Target, bacterial ribosomal RNA small subunit methyltransferase D: MPKKKPSELRIIAGQFRSRKIVFFEEDGLRPTHNRIRETLFNWLAPYIENSVCLDAFAGSGALGFEALSRGAKQVTFCDLSRNIIQVLKENATTLKITNADFIQGDFVKQNILQNKFDVVFLDPPFQKEALLPACEFIMTHQLLNPHAQLYLEFKKKSIDLSQLPKNWVIKKHKETGTIEYLLCEFLG

Starting nanobody (VHH), numbered sequentially rather than by an antibody scheme: EVQLLESGGGLVQPGGSLRLSCAASGRIYLYRSLAWFRQAPGKERELVSEIERHGDTKYADSVKGRFTISRDNSKNTLYLQMNSLKPEDTAVYYCNAKGPVTDDPKDYWGQGTLVTVSS

Co-folded model of the target and the binder:
């Protein structure tokens, strides 16, 4: 069957600057807005080089591929959808990326995540309820290196932030349109 | 920038109780901590009680067992329940919010509410 034409987004900076990654809107994907990605990676600039990253709800891979472009050592991409994971692998092949892992499945059910991470992206779909369980899973399974940076993206005002883990200090916080996003640091 | 407005002060007899409220113009769970301070005439402002974002509380020794700090995140309101009041509790009570803000971390203060404890 012929595929519908893919949508594209451009990597903002780093070794793959202006290179395109593809995704299919029929898969329900809404990539993180360019301006939010710019803001996030400005916040992450002191931490991203040689970091081990997790893109826990990868989608188009906009965040994970940007991290690789900016010098991350390794990115693990997780997504429920087999089709999304296949497209992520194809994008990685096109960019000649060899330092990415791909895991199909629900992030909070993945017993095989044995790495500790320096940077974690938590931007689940607009459906409520996935963000706080993901935070709990990360802590229960001890997935974080000291001073790890955690990006959280969610629908504006939908999350009571007092329920975040005690040792996650909110460092940055912004709202735009219907989206709220923040950067936390894990204090070990 | 959050705006803080205290209420609930007044005149009360020794041994009495008051409940102070601090209404915030924004979401209080964004702040690192919320606190009550007080300033008696001729004295420096002092910490009375503090509640951290995750619920841990601290109290000045002089108020332990008599005062209780609490909050309602859904109403964006901080409270101070004051029991067994003594004349030395007479002061202007101030609401305070401390938080890292991305570009300009600073404390935010209300204008205060007067509590007078006398017979």
């Amino acid at each position: 069957m012929p595929k519908k034409k893919p949508s594209e987004l451009r990597i903002i900076a780093g070794q793959f600057r202006s290179r395109k990654i593809v995704f299919f809107e029929e898969d329900g994907l809404r990539p993180t807005h360019n301006r939010i990605r710019e803001t996030l990676f400005n916040w992450l600039a002191p931490y991203i080089e040689n970091s081990v990253c997790l893109d826990a709800f990868a989608g188009s891979g906009a965040l994970g591929f940007e991290a690789l472009s900016r010098g991350a050592k390794q990115v693990t991409f997780c997504d429920l959808s087999r089709n999304i994971i296949q497209v992520l692998k194809e994008n990685a092949t096109t960019l000649k990326i060899t330092n990415a892992d791909f895991i199909q499945g629900d992030f909070v059910k993945q017993n095989i995540l044995q790495n500790k991470f320096d940077v974690v992206f938590l931007d689940p779909p607009f459906q409520k309820e996935a963000l706080l369980p993901a935070c709990e899973f990360i802590m229960t399974h001890q997935l974080l290196n000291p001073h790890a940076q955690l990006y959280l993206e969610f629908k504006k005002k939908s999350i009571d932030l007092s329920q975040l883990p005690k040792n996650w200090v909110i460092k940055k916080h912004k709202e735009t349109g219907t989206i709220e996003y923040l950067l936390c640091e894990f204090l070990g | 920038e959050v705006q803080l407005l205290e209420s609930g002060g007044g005149l009360v007899q020794p041994g009495g109780s008051l409940r102070l409220s601090c209404a915030a113009s924004g979401r209080i769970y964004l702040y690192r901590s919320l606190a009550w301070f007080r300033q008696a005439p001729g004295k420096e402002r002092e910490l009375v009680s503090e509640i951290e974002r995750h619920g841990d509380t601290k109290y000045a020794d002089s108020v332990k067992g008599r005062f209780t700090i609490s909050r309602d995140n859904s109403k964006n309101t901080l409270y101070l329940q004051m029991n067994s009041l003594k004349p030395e509790d007479t002061a202007v009570y101030y609401c305070n919010a401390k938080g890292p803000v991305t570009d300009d971390p600073k404390d935010y203060w209300g204008q205060g509410t007067l509590v007078t404890v006398s017979s």

The site lay between target Lys157 and Glu180, where loops and a short helical turn (Leu161, Ser162) led into strands bearing both hydrophobic and charged side chains. All structures and binding outcomes here were computed, and none was measured. Each variant was compared with the reference, meaning the best design up to that point. Initially this was the starting nanobody, which the model could not place confidently on the target.

One would expect p.His54Asp, in the binder's CDR2, to bind more weakly than the reference. It replaced an imidazole with a short acid, but neither design had a dependable pose, so contacts could not explain the drop.

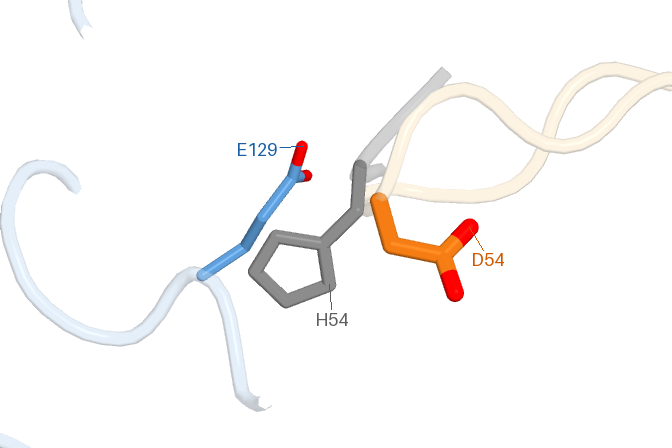
p.His54Asp near target Glu129, with the old binder laid onto the new pose (old side chain gray, new orange, target residues blue). Here and below, any dashes link polar atoms that lie close in one sampled model; some don't hold up in repeat predictions, and the text doesn't count them.

In the model, p.His54Glu made the binder less sticky toward the target. This acid reached one methylene farther than aspartate, but the placement remained too uncertain to suggest a cause.

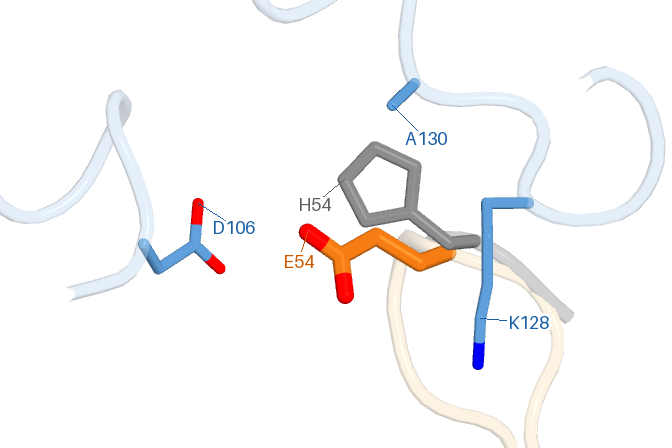
p.His54Glu near target Asp106, Lys128 and Ala130, with the old binder laid onto the new pose.

With p.Asp56Tyr, also in CDR2, the predicted association deteriorated. Trading a charge for an aromatic ring left the complex unresolved, again with no contacts to interpret.

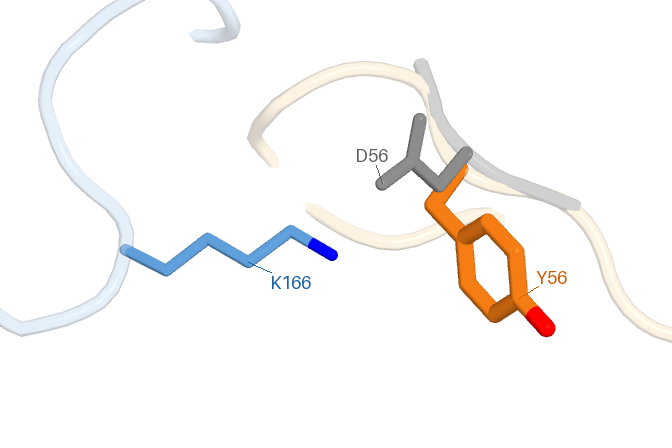
p.Asp56Tyr near target Lys166, with the old binder laid onto the new pose.

What p.Leu30Val in CDR1 did to predicted binding was improve it. A credible pose emerged, with binder Val30 resting against target Leu161 and His173. The smaller, branched side chain may have helped the loop settle, though there was no earlier pose for comparison. This variant became the reference.

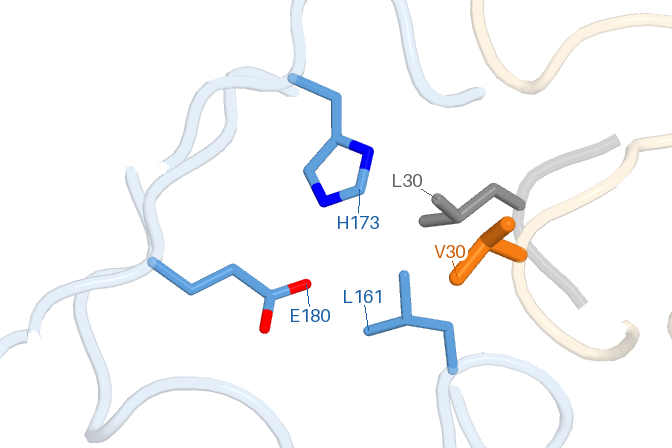
p.Leu30Val with target Leu161, His173 and Glu180.

The calculations indicated that p.His54Glu/p.Thr102Phe/p.Asp103Tyr strongly disfavored complex formation. In the reference, binder His54 hydrogen-bonded to the backbone of target Ser162 and Leu164. In CDR3, Thr102 lay against target Val169 and paired backbone to backbone with Ile170, while Asp103 formed a salt bridge with target Lys172. The variant had no reliable pose. Lost charge pairing and added bulk were both plausible causes, but no mutation could be singled out.

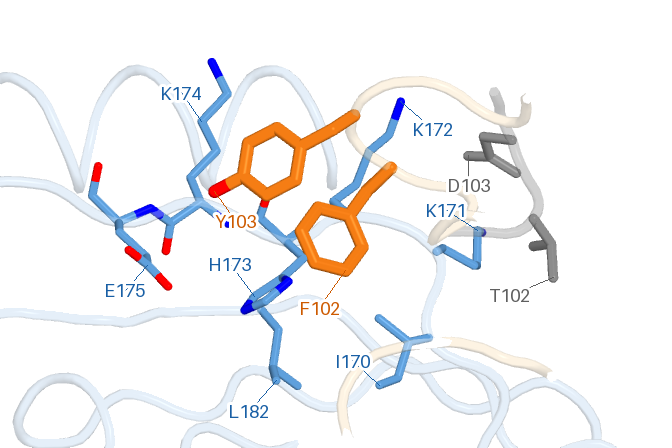
p.Thr102Phe and p.Asp103Tyr near target Ile170 through Glu175, with the variant laid onto the earlier pose.

p.Tyr29Trp was predicted to be highly unfavorable for binding. Tyr29, in CDR1, had hydrogen-bonded to the backbone of target Ile159 and nestled against Ile159, Asp160 and Leu161. Tryptophan is larger and has no hydroxyl, so it perhaps fitted this spot poorly, and the model could no longer seat the binder with confidence.

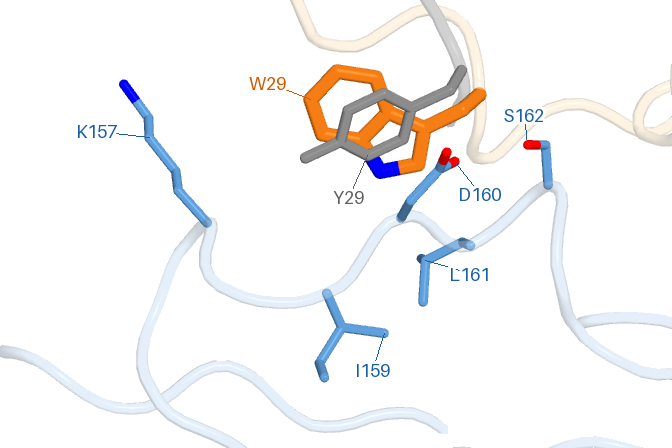
p.Tyr29Trp with target Lys157, Ile159, Asp160 and Leu161.

One would expect p.Tyr29Phe/p.Asp56Leu/p.Pro100Ile to bind far more weakly than the reference. It removed the Tyr29 hydroxyl and the salt bridge from binder Asp56 to target Lys166. Pro100 in CDR3 had only grazed target Ile170 and His173, although its ring may have stiffened the loop. Any of these changes could have made the pose uncertain.

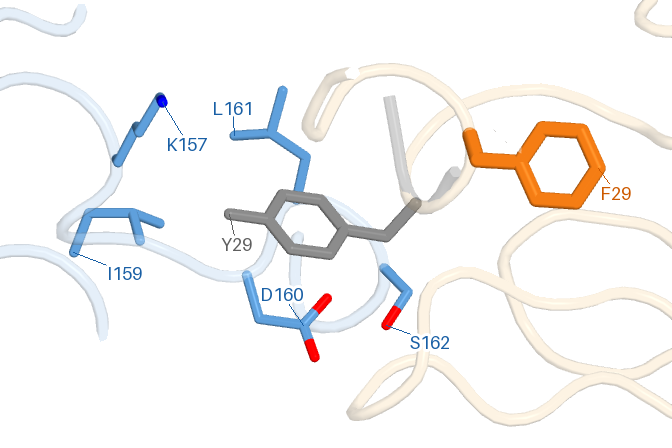
p.Tyr29Phe near target Ile159, Asp160 and Leu161, with the variant laid onto the earlier pose.

In the model, p.Tyr29Asp/p.His54Phe/p.Asp103Leu left the binder much less sticky, with no settled pose. It put an acid where tyrosine had touched target Asp160, possibly causing repulsion. Phenylalanine could not reproduce histidine's hydrogen bonds, nor leucine the salt bridge to target Lys172. These effects could not be separated.

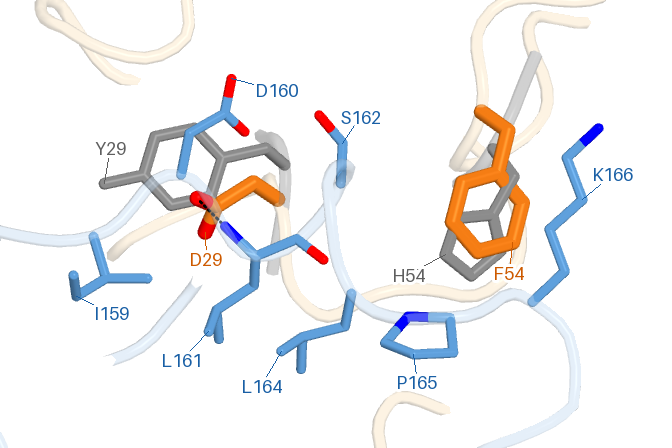
p.His54Phe and p.Tyr29Asp with target Ile159 through Ser162 and Leu164 through Lys166.

With p.Val101Thr in CDR3, the predicted association improved. Valine had lain along target Lys171, Lys172 and His173, and threonine kept those contacts while adding Ile170. It has nearly the same branched shape, with a hydroxyl replacing one methyl, which may have suited this fairly polar stretch of strand. The mutation joined Val30 in the new reference.

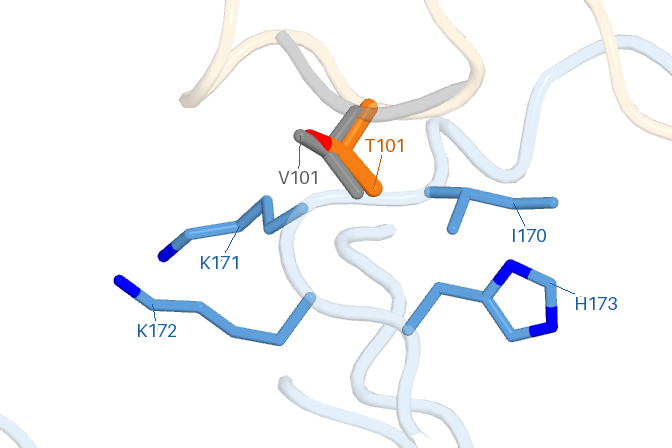
p.Val101Thr with target Ile170, Lys171, Lys172 and His173.

What p.His54Ile/p.Asp56Tyr/p.Pro100Leu did to predicted binding was reduce it sharply. Binder His54 had been hydrogen-bonding to the target Leu164 backbone and touching Pro165 and Lys166, while Asp56 paired with that lysine. The variant gave up both polar side chains and the lightly contacting proline, and no trustworthy pose remained. Weakened anchoring of CDR2 was one possible reason.

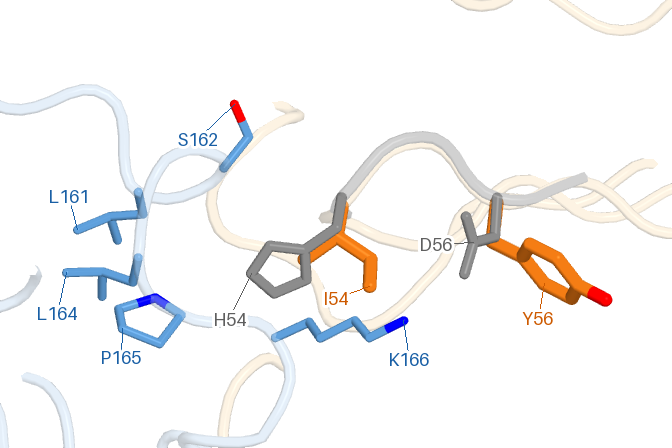
p.His54Ile and p.Asp56Tyr with target Leu164, Pro165 and Lys166.

The calculations indicated that p.Arg53His strongly disfavored complex formation. Arg53, in CDR2, had packed against target Leu161, Ser162 and Ile170 without a salt bridge. Its long, flexible side chain may have spanned the helix and strand in a way the shorter histidine could not. This mutation alone was enough to leave the pose in doubt.

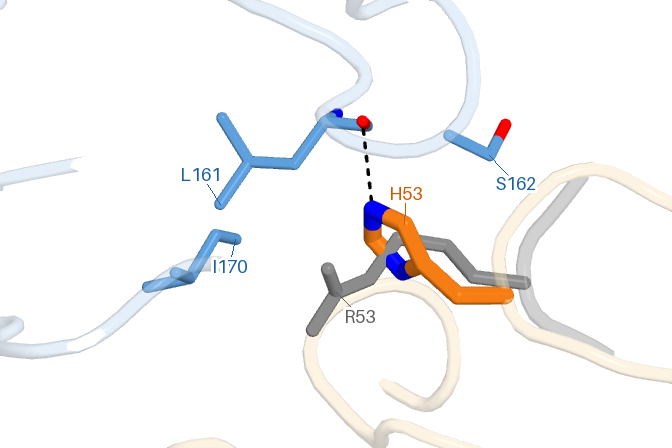
p.Arg53His with target Leu161, Ser162 and Ile170.

p.Arg27Val/p.Tyr29Phe/p.Asp103Glu was predicted to be very unfavorable for binding and gave no dependable pose. Arg27, in CDR1, had touched target Lys157 and formed salt bridges with Glu175 and Glu180, which valine could not do. That looked the likeliest cost, but the variant also altered the ring lying on target Asp160 and Leu161 and lengthened the acid paired with Lys172.

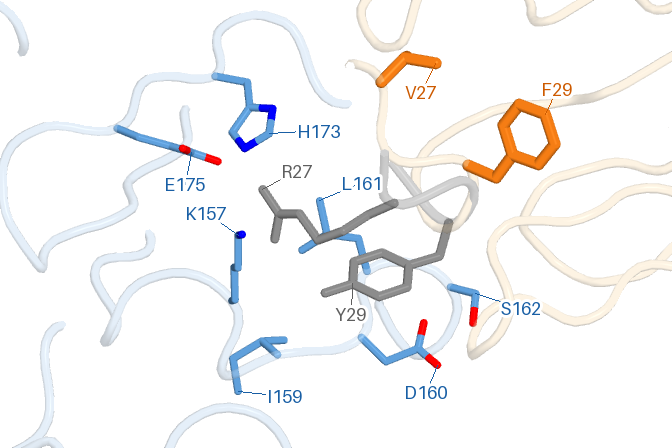
p.Tyr29Phe and p.Arg27Val near target Lys157, Asp160, Leu161 and Glu175, with the variant laid onto the earlier pose.

One would expect p.Val30Leu/p.His54Gln/p.Lys106Arg to bind more tightly than the reference. Where His54 had bonded to the target Leu164 backbone, Gln54 hydrogen-bonded to the backbone of Pro165 and Trp168, still touching Lys166. The restored Leu30 only brushed target Leu161, His173 and Glu180, so valine was evidently dispensable here. Position 106 in CDR3 made no persistent contact with either side chain. Elsewhere, binder framework Asn73 gained a hydrogen bond to target Asp160, while Asp103 lost its packing against Lys171 and Lys172 but kept its salt bridge. Glutamine was a plausible contributor, though not isolated, and all three mutations were carried forward.

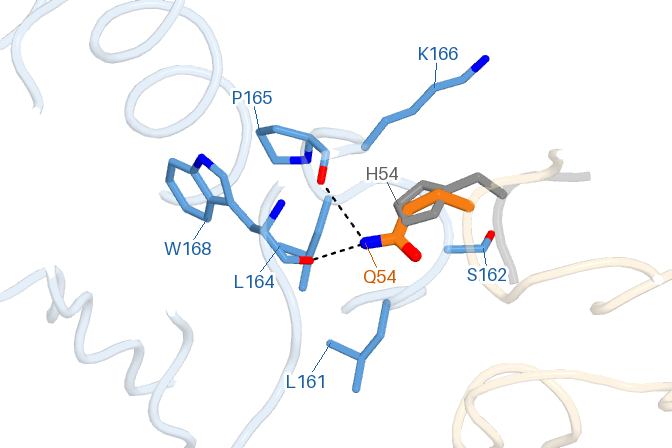
p.His54Gln with target Leu164, Pro165, Lys166 and Trp168.

In the model, p.Arg53Leu/p.Thr102Ile/p.Asp103Glu made the binder far less sticky and its placement unreliable. Leucine lacked the reach of Arg53 across target Leu161, Ser162 and Ile170. Isoleucine added bulk beside target Val169, and glutamate extended the charge facing Lys172. The result fitted a need for length at position 53, but the CDR3 mutations could also have been responsible.

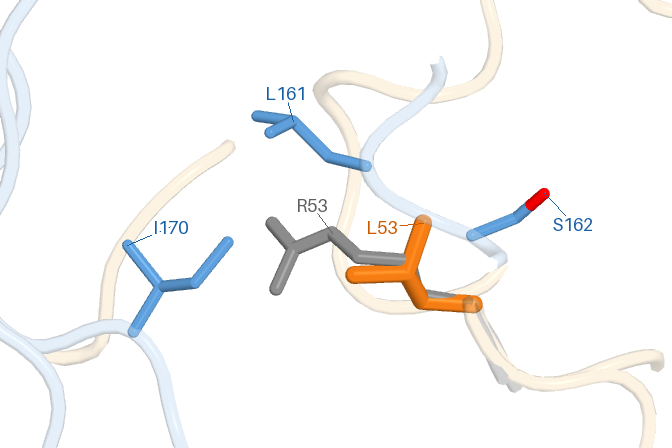
p.Arg53Leu with target Leu161, Ser162 and Ile170.

With p.Gln54Asn, the predicted association deteriorated. Asparagine still touched target Lys166 but lost the hydrogen bonds to the Pro165 and Trp168 backbone. Binder Thr101 gained one to the target Lys171 backbone, which did not make up the difference. The same amide, one methylene shorter, apparently fell short of its partners.

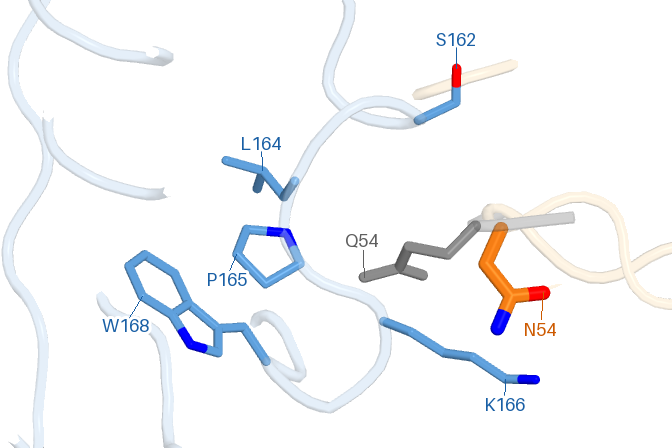
p.Gln54Asn with target Pro165, Lys166 and Trp168.

The calculations indicated that p.Arg53His/p.Thr101Asn/p.Thr102Gly strongly disfavored complex formation, leaving no convincing pose. Besides removing the arginine, it replaced both threonines lying along target Val169 through His173, and glycine may have loosened the backbone pairing with Ile170. Since p.Arg53His had already been very damaging alone, this said little about either threonine.

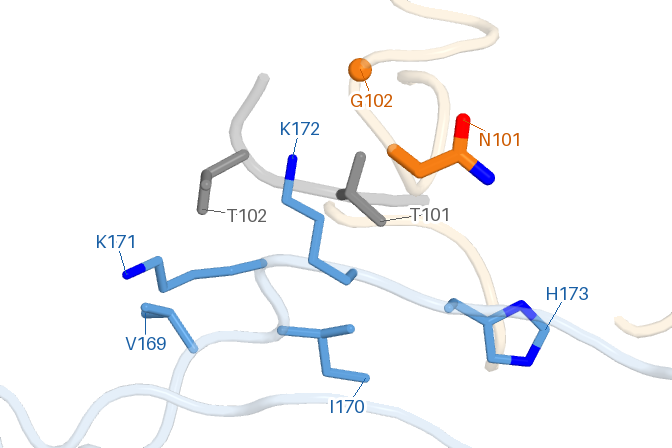
p.Thr101Asn and p.Thr102Gly near target Val169 through His173, with the variant laid onto the earlier pose.

The best design overall was p.His54Gln/p.Val101Thr/p.Lys106Arg relative to the start, with position 30 back to leucine. Its predicted binding was far better than the starting nanobody's, although the modelled interface was only moderately confident.

Final sequence: EVQLLESGGGLVQPGGSLRLSCAASGRIYLYRSLAWFRQAPGKERELVSEIERQGDTKYADSVKGRFTISRDNSKNTLYLQMNSLKPEDTAVYYCNAKGPTTDDPRDYWGQGTLVTVSS

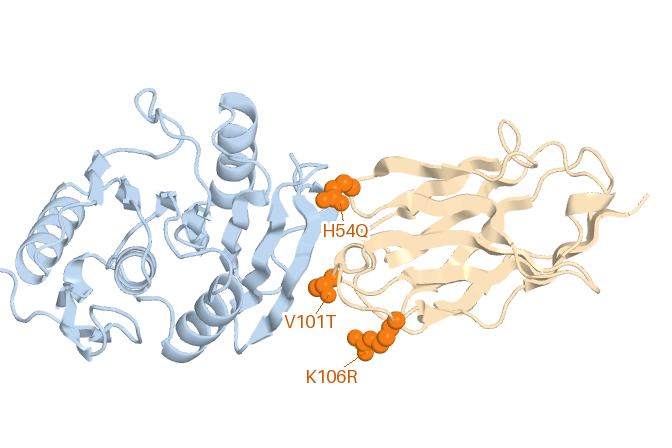
The final complex, with the target pale blue, the binder pale orange and side chains differing from the start as orange spheres.

For this target, the predictions favored closely sized side chains and polar contacts to its backbone. Single mutations gave the clearest guidance. They supported binder Tyr29 against target Ile159 through Leu161, a long Arg53 across Leu161, Ser162 and Ile170, a Gln54 amide reaching the Pro165 and Trp168 backbone, and a small, polar Thr101 along Ile170 through His173.

The modelled interface also rested on complementary charges, with binder Arg27 facing target Glu175 and Glu180, Asp56 facing Lys166, and Asp103 facing Lys172. Binder Thr102 paired with the target Ile170 backbone, and framework Asn73 hydrogen-bonded to target Asp160 and Ser162. The individual value of these contacts was less certain, because none was changed alone in a well-placed complex.

The predictions argued against tryptophan at binder position 29, histidine at 53, and acids or a shorter amide at 54. Combinations that swapped polar contact residues for hydrophobic or aromatic ones also consistently fared poorly in the model.